Biochemist: The target is a bacterial prenyltransferase/squalene oxidase.

Target sequence: MNRSQRLAKAQEFIWLHARLLERNLFAYLFANGSKEPVLAALHAYQNEDGGFGNALEPDKRCPTSQPQDVEFALHILDAINAMDDHMVTRACDYLATITTPEGGVPFALPSVNAYPHAPWWTVDANPPASLNPTAAIVGLLLKHDIQHPWIEPASAFCWREIEALDSTDFHTLMPAITFLEYASERERAEHKLQRIATRLAQPGVIELDPHAQGYVQKPLDWAPNPRCFCRHLFTDDIIKRHLAALAKRQCDDGGWPIAWDPISSTVESEWRGRVTIEALRTLDAYESVSSH

Starting minibinder: KKTIEEYLKEIEELLKLVPEEAAKEFKELVKELKEVVEASENGELSKEEVEKASFELENKAFAIAREYPGLVSAYIVFLILEILDIVKENA

Here is the predicted structure of the unmutated complex.
Amino acid sequence: MNRSQRLAKAQEFIWLHARLLERNLFAYLFANGSKEPVLAALHAYQNEDGGFGNALEPDKRCPTSQPQDVEFALHILDAINAMDDHMVTRACDYLATITTPEGGVPFALPSVNAYPHAPWWTVDANPPASLNPTAAIVGLLLKHDIQHPWIEPASAFCWREIEALDSTDFHTLMPAITFLEYASERERAEHKLQRIATRLAQPGVIELDPHAQGYVQKPLDWAPNPRCFCRHLFTDDIIKRHLAALAKRQCDDGGWPIAWDPISSTVESEWRGRVTIEALRTLDAYESVSSH
Amino acid sequence: KKTIEEYLKEIEELLKLVPEEAAKEFKELVKELKEVVEASENGELSKEEVEKASFELENKAFAIAREYPGLVSAYIVFLILEILDIVKENA
């Protein structure tokens, strides 16, 4: 199936099943749409306190602001090159209000417990600060030279946690990599990035079978575009096999599947909209390089 | 959990799986690594000297892995770093 056919099927899925946010994002990324409809749709998820909630992250049906929903929003703003939007400063003001004495923000806030949510979002009353999402948020802000008082203490938190880091967990390491890619201390950050790469190279950490089932992380999860830090871990042959497998996972309805159990069919449709966009972005990123 | 000797043996087996040029560069680095290990075990290096030598060896290892990228090269570097962590811990 060629690129045009793949996009046409995916567009049908997005129009039938995705949120307005993902419909507008698809239009911007793949169908010559403008960014303003994306900004308008995303703004509807931002609360009066400047945080994001309202099930922006679909596995949390929580109306109140959550740190993971801020990260979700910033990834969208980064994808459309709109990190200069006023929503970002408001989000940083919110993050400052939920920052722990250690300088980071928690994985999730206890207000999520009052609403339907996936099991991994349940948290105790006083959750500690976490690299997920703190490091990814700080990394995205540094990438775009955003100025805000929250960034300095959050960066210090990230350095302390990364110095002690001894994990191969994707949800911890990808935020850390995002921070390290954009931290101003380049020699220190490059050294830590190289150490992380060697830890990932241990047998069994990265799932190398392009057809493996379940919630596992494969080369394209660690290197979703050819400019990613982790790209150098994989040969062109491994990348090509995983791209072919990714393209074949497009379902008959035109969307890509999720690899986890959703709490409802609505949550599944919302997540499949985002996962479909990410699959298309990955395929495009690698195909545009190979065209020459 | 593994000893330095066990890590060194594992490195030698992995060197059979990389290009000949990469194996030569890694073997030269491993020779330097063994000299640092021996000097440290003999009490010939201060804690600061061990940390400096370790950092220089780490950077050389990373340079080889950049020149010969891939999971096997990165895993050889991981084993070198595990040895250096033991040396630093014992210093």

Structural biologist: All structures and binding effects here are model predictions, so experiments might show something different.

Biochemist: The first round is V77->E. The binder's V77, in helix 4, rests against the target's T198. Does the change reduce predicted binding?

Structural biologist: Yes, it reduces it sharply. E77 still meets T198, while the binder's F62 loses the target's R195, and new contacts form with the target's F229 and H232. Burying a charge without a partner is probably costly.

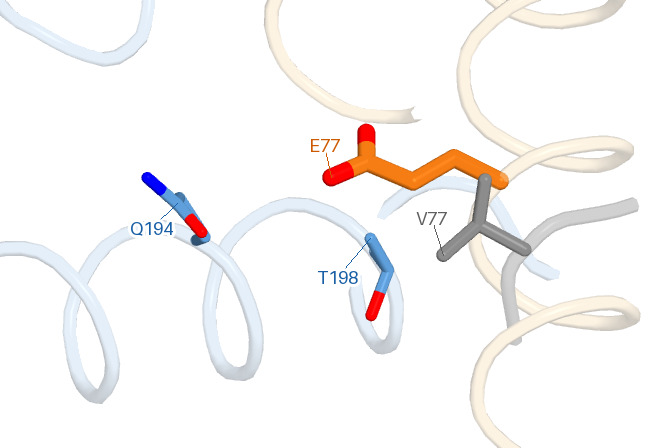
V77->E beside the target's Q194 and T198, with the old side chain gray, the new one orange and target residues blue. Only one of the repeated predictions is pictured each time, with dashes for its possible hydrogen bonds; only those that persist from model to model count as bonds in the text.

Biochemist: The binder's L81, a turn further along, lies against the target's R195. How does L81->V alter recognition?

Structural biologist: Predicted recognition is essentially unchanged. The shorter valine only grazes R195, which suggests that this contact contributes little. The baseline keeps leucine.

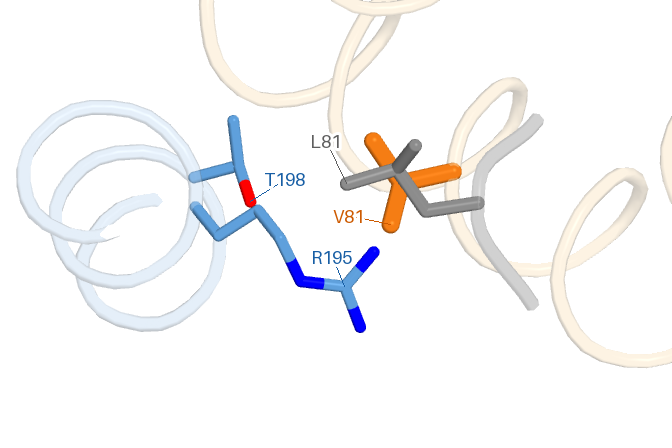
L81->V with the target's R195 and T198.

Biochemist: The binder's Y75, also in helix 4, covers the target's A201, Q202 and P203. What is the expected affinity change for Y75->R?

Structural biologist: A large decrease. Arginine keeps A201 and P203 and hydrogen-bonds to the A201 backbone, but loses Q202, and the binder's F62 loses R195. A flexible, charged chain seems a poor substitute for a flat ring here.

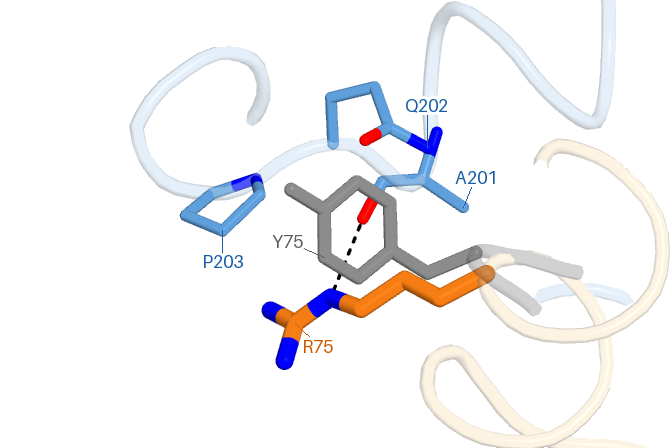
Y75->R with the target's A201, Q202 and P203.

Biochemist: Back to the binder's V77, which sits against the target's T198. Does V77->K give better predicted affinity than the baseline?

Structural biologist: No, far poorer. The complex has no reliable predicted arrangement, so I can't describe the lysine's contacts. With both charges faring badly, this position probably needs a compact, nonpolar side chain.

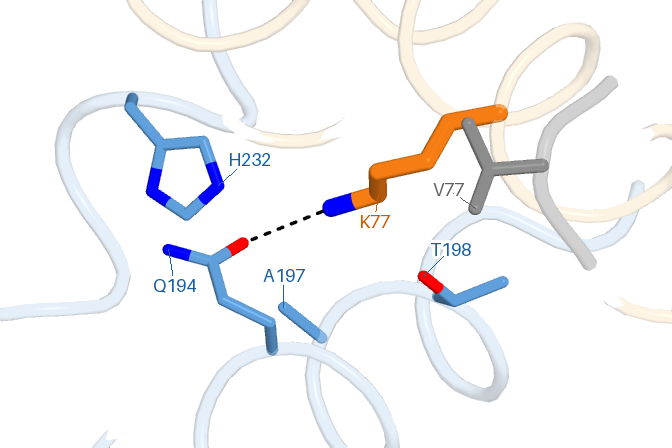
V77->K with the target's Q194, A197, T198 and H232.

Biochemist: Next door, the binder's F78 contacts the target's T198, R199 and Q202. How does F78->I look for binding?

Structural biologist: Very poor; predicted binding deteriorates greatly. Isoleucine reaches the same residues, but the binder shifts, and its L71 loses the target's A201 and L208 as well as a backbone hydrogen bond to L233. The broad ring may seat the whole helix in a way that a branched chain cannot.

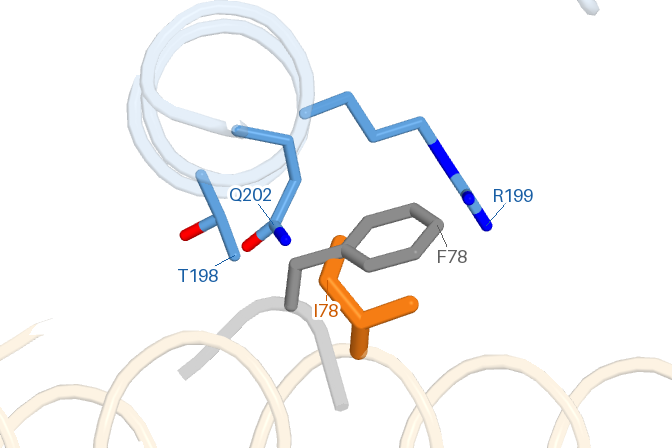
F78->I with the target's T198, R199 and Q202.

Biochemist: L71 itself, early in the binder's helix 4, nestles among the target's A201, L208 and L233 and makes that backbone bond. Does L71->V reduce predicted binding?

Structural biologist: Yes, it reduces it. Valine keeps the backbone bond and L208 and touches the target's F234, but no longer packs against A201 or L233. It is probably too short to fill this hydrophobic patch.

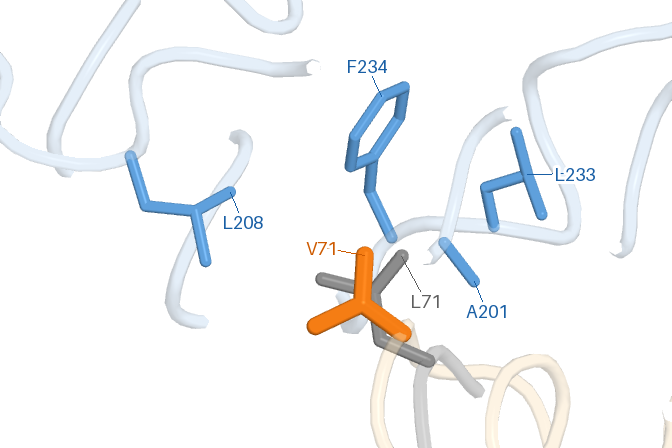
L71->V with the target's A201, L208, L233 and F234.

Biochemist: In helix 3, the binder's F55 leans on the target's H191. How does F55->W alter recognition?

Structural biologist: Predicted recognition improves, and W55 joins the baseline. The partner is still H191, so the gain may come from the larger ring covering the histidine more fully.

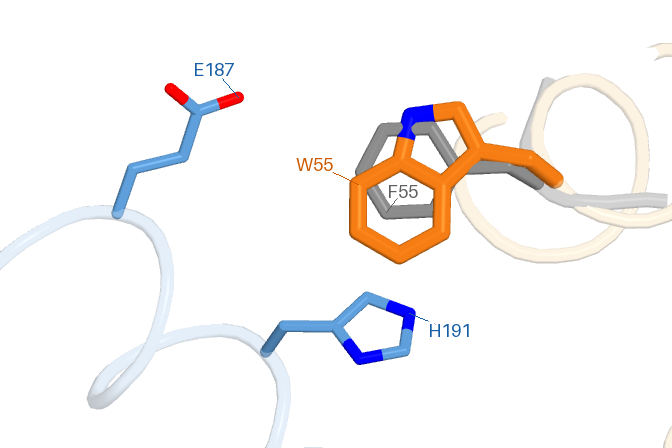
F55->W with the target's E187 and H191.

Biochemist: The binder's E67, in helix 3, makes no lasting contact with the target. What is the expected affinity change for E67->K?

Structural biologist: A decrease. Lysine makes no lasting contact either. Elsewhere, the binder's W55 picks up the target's E187, and its L81 picks up T198, but those contacts don't explain the loss. Reversing the charge might disturb the binder's own helix or its longer-range electrostatics.

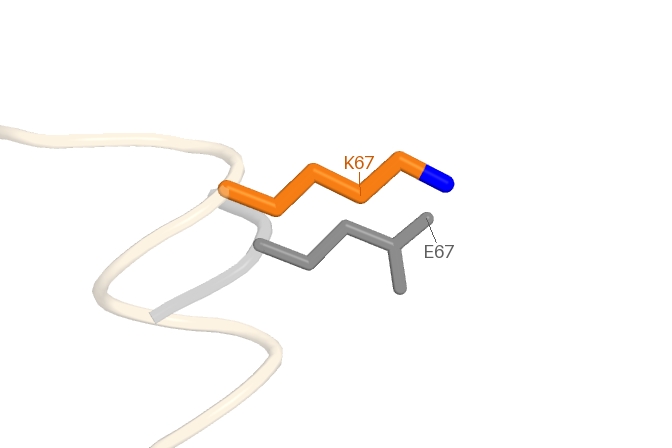
Close-up of E67->K, with no target residue near enough to be drawn.

Biochemist: The binder's S54, in the same helix, also lacks a consistent partner on the target. Does S54->A give better predicted affinity than the baseline?

Structural biologist: No, poorer. Alanine stays clear of the target too, and the neighboring W55 again gains the target's E187. The contacts leave this result unexplained.

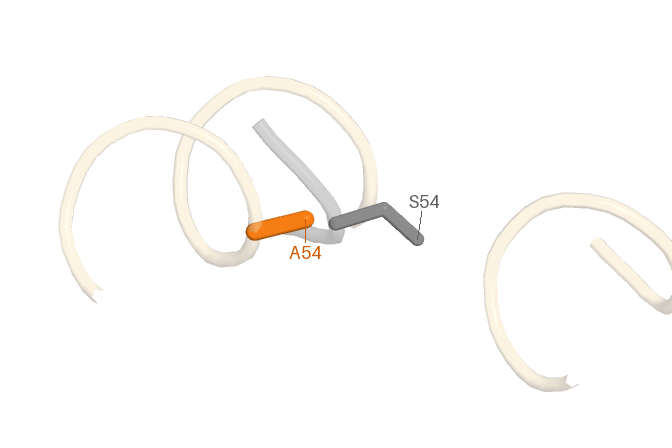
Close-up of S54->A, with no target residue within drawing range.

Biochemist: The binder's A74, in helix 4, just brushes the target's A197, T198, A201 and L233. How does A74->N look for binding?

Structural biologist: Promising: predicted binding improves, and N74 enters the baseline alongside W55. Asparagine fits against A197 and L233, and the binder's R66 gains a hydrogen bond to the target's Q194. A somewhat larger, neutral side chain probably fills space that alanine leaves empty.

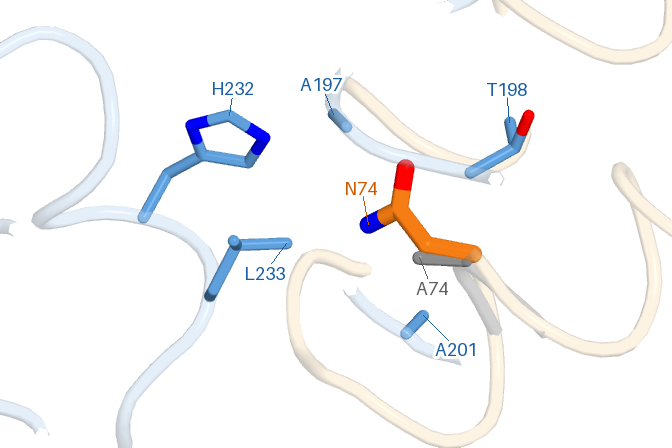
A74->N with the target's A197, T198, A201, H232 and L233.

Biochemist: The binder's Y75 lies across the target's A201, Q202 and P203. Does Y75->F reduce predicted binding?

Structural biologist: No, binding holds in the model. Phenylalanine keeps all three partners, suggesting that the ring does the work and the hydroxyl is dispensable. Tyrosine stays in the baseline.

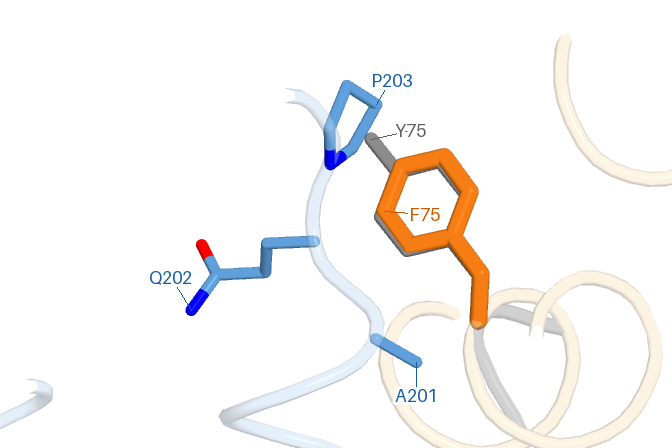
Y75->F with the target's A201, Q202 and P203.

Biochemist: The binder's F62, in helix 3, sits against the target's H191, Q194 and R195. How does F62->Y alter recognition?

Structural biologist: Predicted recognition is about the same, so F62 remains. Tyrosine keeps those contacts, while the binder's N59 gains a hydrogen bond to H191 and its D85 a salt bridge to R195. The site appears to accept either ring, and the extra polar links bring no evident benefit.

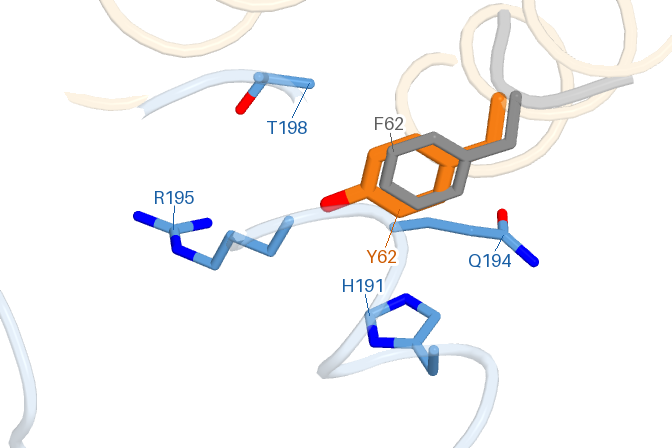
F62->Y with the target's H191, Q194, R195 and T198.

Biochemist: This round repeats Y75->R, now with W55 and N74 present. The binder's tyrosine still covers the target's A201, Q202 and P203. What is the expected affinity change?

Structural biologist: A large decrease again. Arginine touches A201 and P203 and bonds to the A201 backbone, but gives up Q202. The binder's R66 loses its bond to the target's Q194, and the target's R195 gains a salt bridge with the binder's D85 but also has the like-charged K88 nearby. Since phenylalanine is tolerated, losing the ring or adding charge is the likely cause.

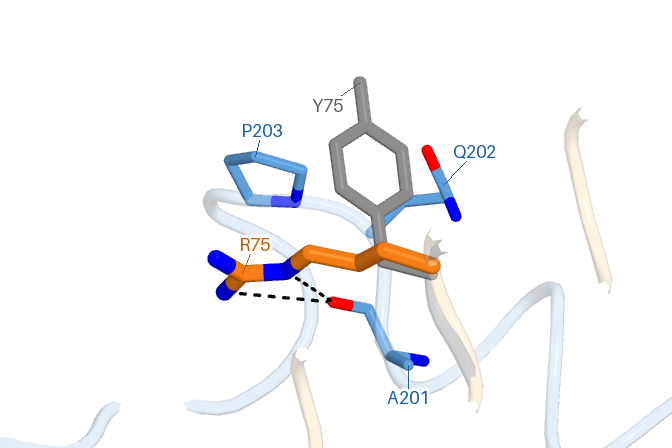
Y75->R with the target's A201, Q202 and P203.

Biochemist: The binder's F78 spans the target's T198, R199 and Q202. Does F78->Y give better predicted affinity than the baseline?

Structural biologist: No, about equal, and F78 stays. Tyrosine preserves the packing and adds a hydrogen bond to Q202, which may only repay the cost of taking the hydroxyl out of water. Together with the isoleucine result, this points to the aromatic ring as what matters.

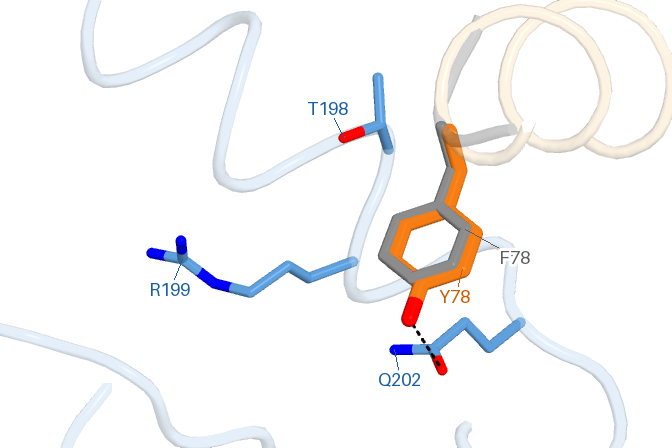
F78->Y with the target's T198, R199 and Q202.

Biochemist: The binder's N74 is tucked against the target's A197 and L233. How does N74->D look for binding?

Structural biologist: Poor; predicted binding deteriorates, so asparagine is retained. Aspartate keeps both contacts and even hydrogen-bonds to the target's H232. The two side chains are nearly the same shape, so the likely penalty is a negative charge in largely nonpolar surroundings.

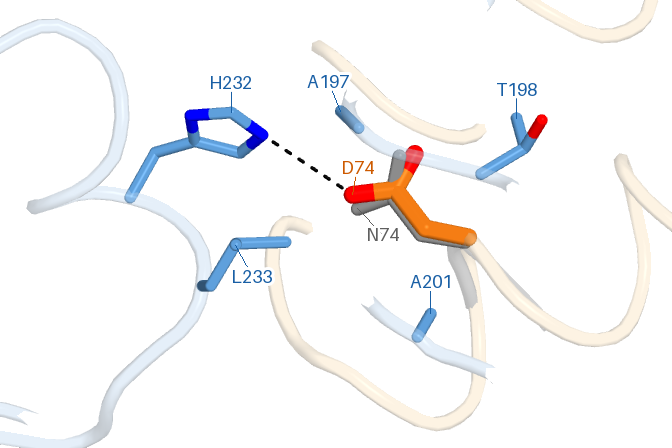
N74->D with the target's A197, T198, A201, H232 and L233.

Biochemist: The binder's N59, in helix 3, has only a glancing contact with the target's H191. Does N59->E reduce predicted binding?

Structural biologist: No, predicted binding holds, and the baseline keeps N59. Glutamate also just skims H191, probably remaining exposed enough for water to accommodate its charge.

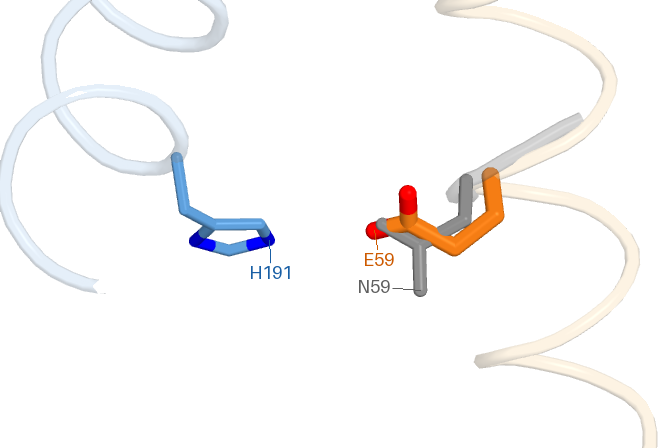
N59->E with the target's H191.

Biochemist: Which design comes out best overall?

Structural biologist: The one carrying F55->W/A74->N. It is predicted to bind far better than the starting design, and its interface is modelled with confidence.

Final sequence: KKTIEEYLKEIEELLKLVPEEAAKEFKELVKELKEVVEASENGELSKEEVEKASWELENKAFAIAREYPGLVSNYIVFLILEILDIVKENA

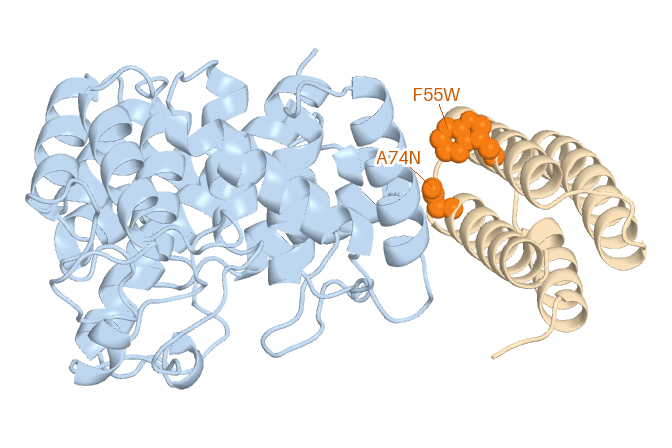
The final complex, with the target pale blue, the binder pale orange and the side chains changed by F55->W/A74->N as orange spheres.

Biochemist: So what does this target want from a binder?

Structural biologist: The predictions favor a mostly nonpolar face on the binder's helix 4. That means leucine at 71, reaching the target's A201, L208, L233 and F234; neutral asparagine at 74, against A197 and L233; and valine at 77, against T198. Positions 75 and 78 want aromatic rings, either phenylalanine or tyrosine, over the target's stretch from T198 to P203.

On helix 3, they favor tryptophan at 55 against the target's H191, and either of those two rings at 62 against H191, Q194 and R195. Polar links accompany this packing, though their individual worth is untested: the binder's E58 pairs with H191 and R195, its R66 with Q194, and the backbones of its G70 and L71 with H232 and L233.

Positions 59 and 81 tolerate the changes tried. The predictions argue against charge at 74, 75 or 77, a shorter chain at 71 and loss of the ring at 78. They also favor keeping S54 and E67, although neither steadily touches the target. An added hydrogen bond alone is no assurance of better predicted binding.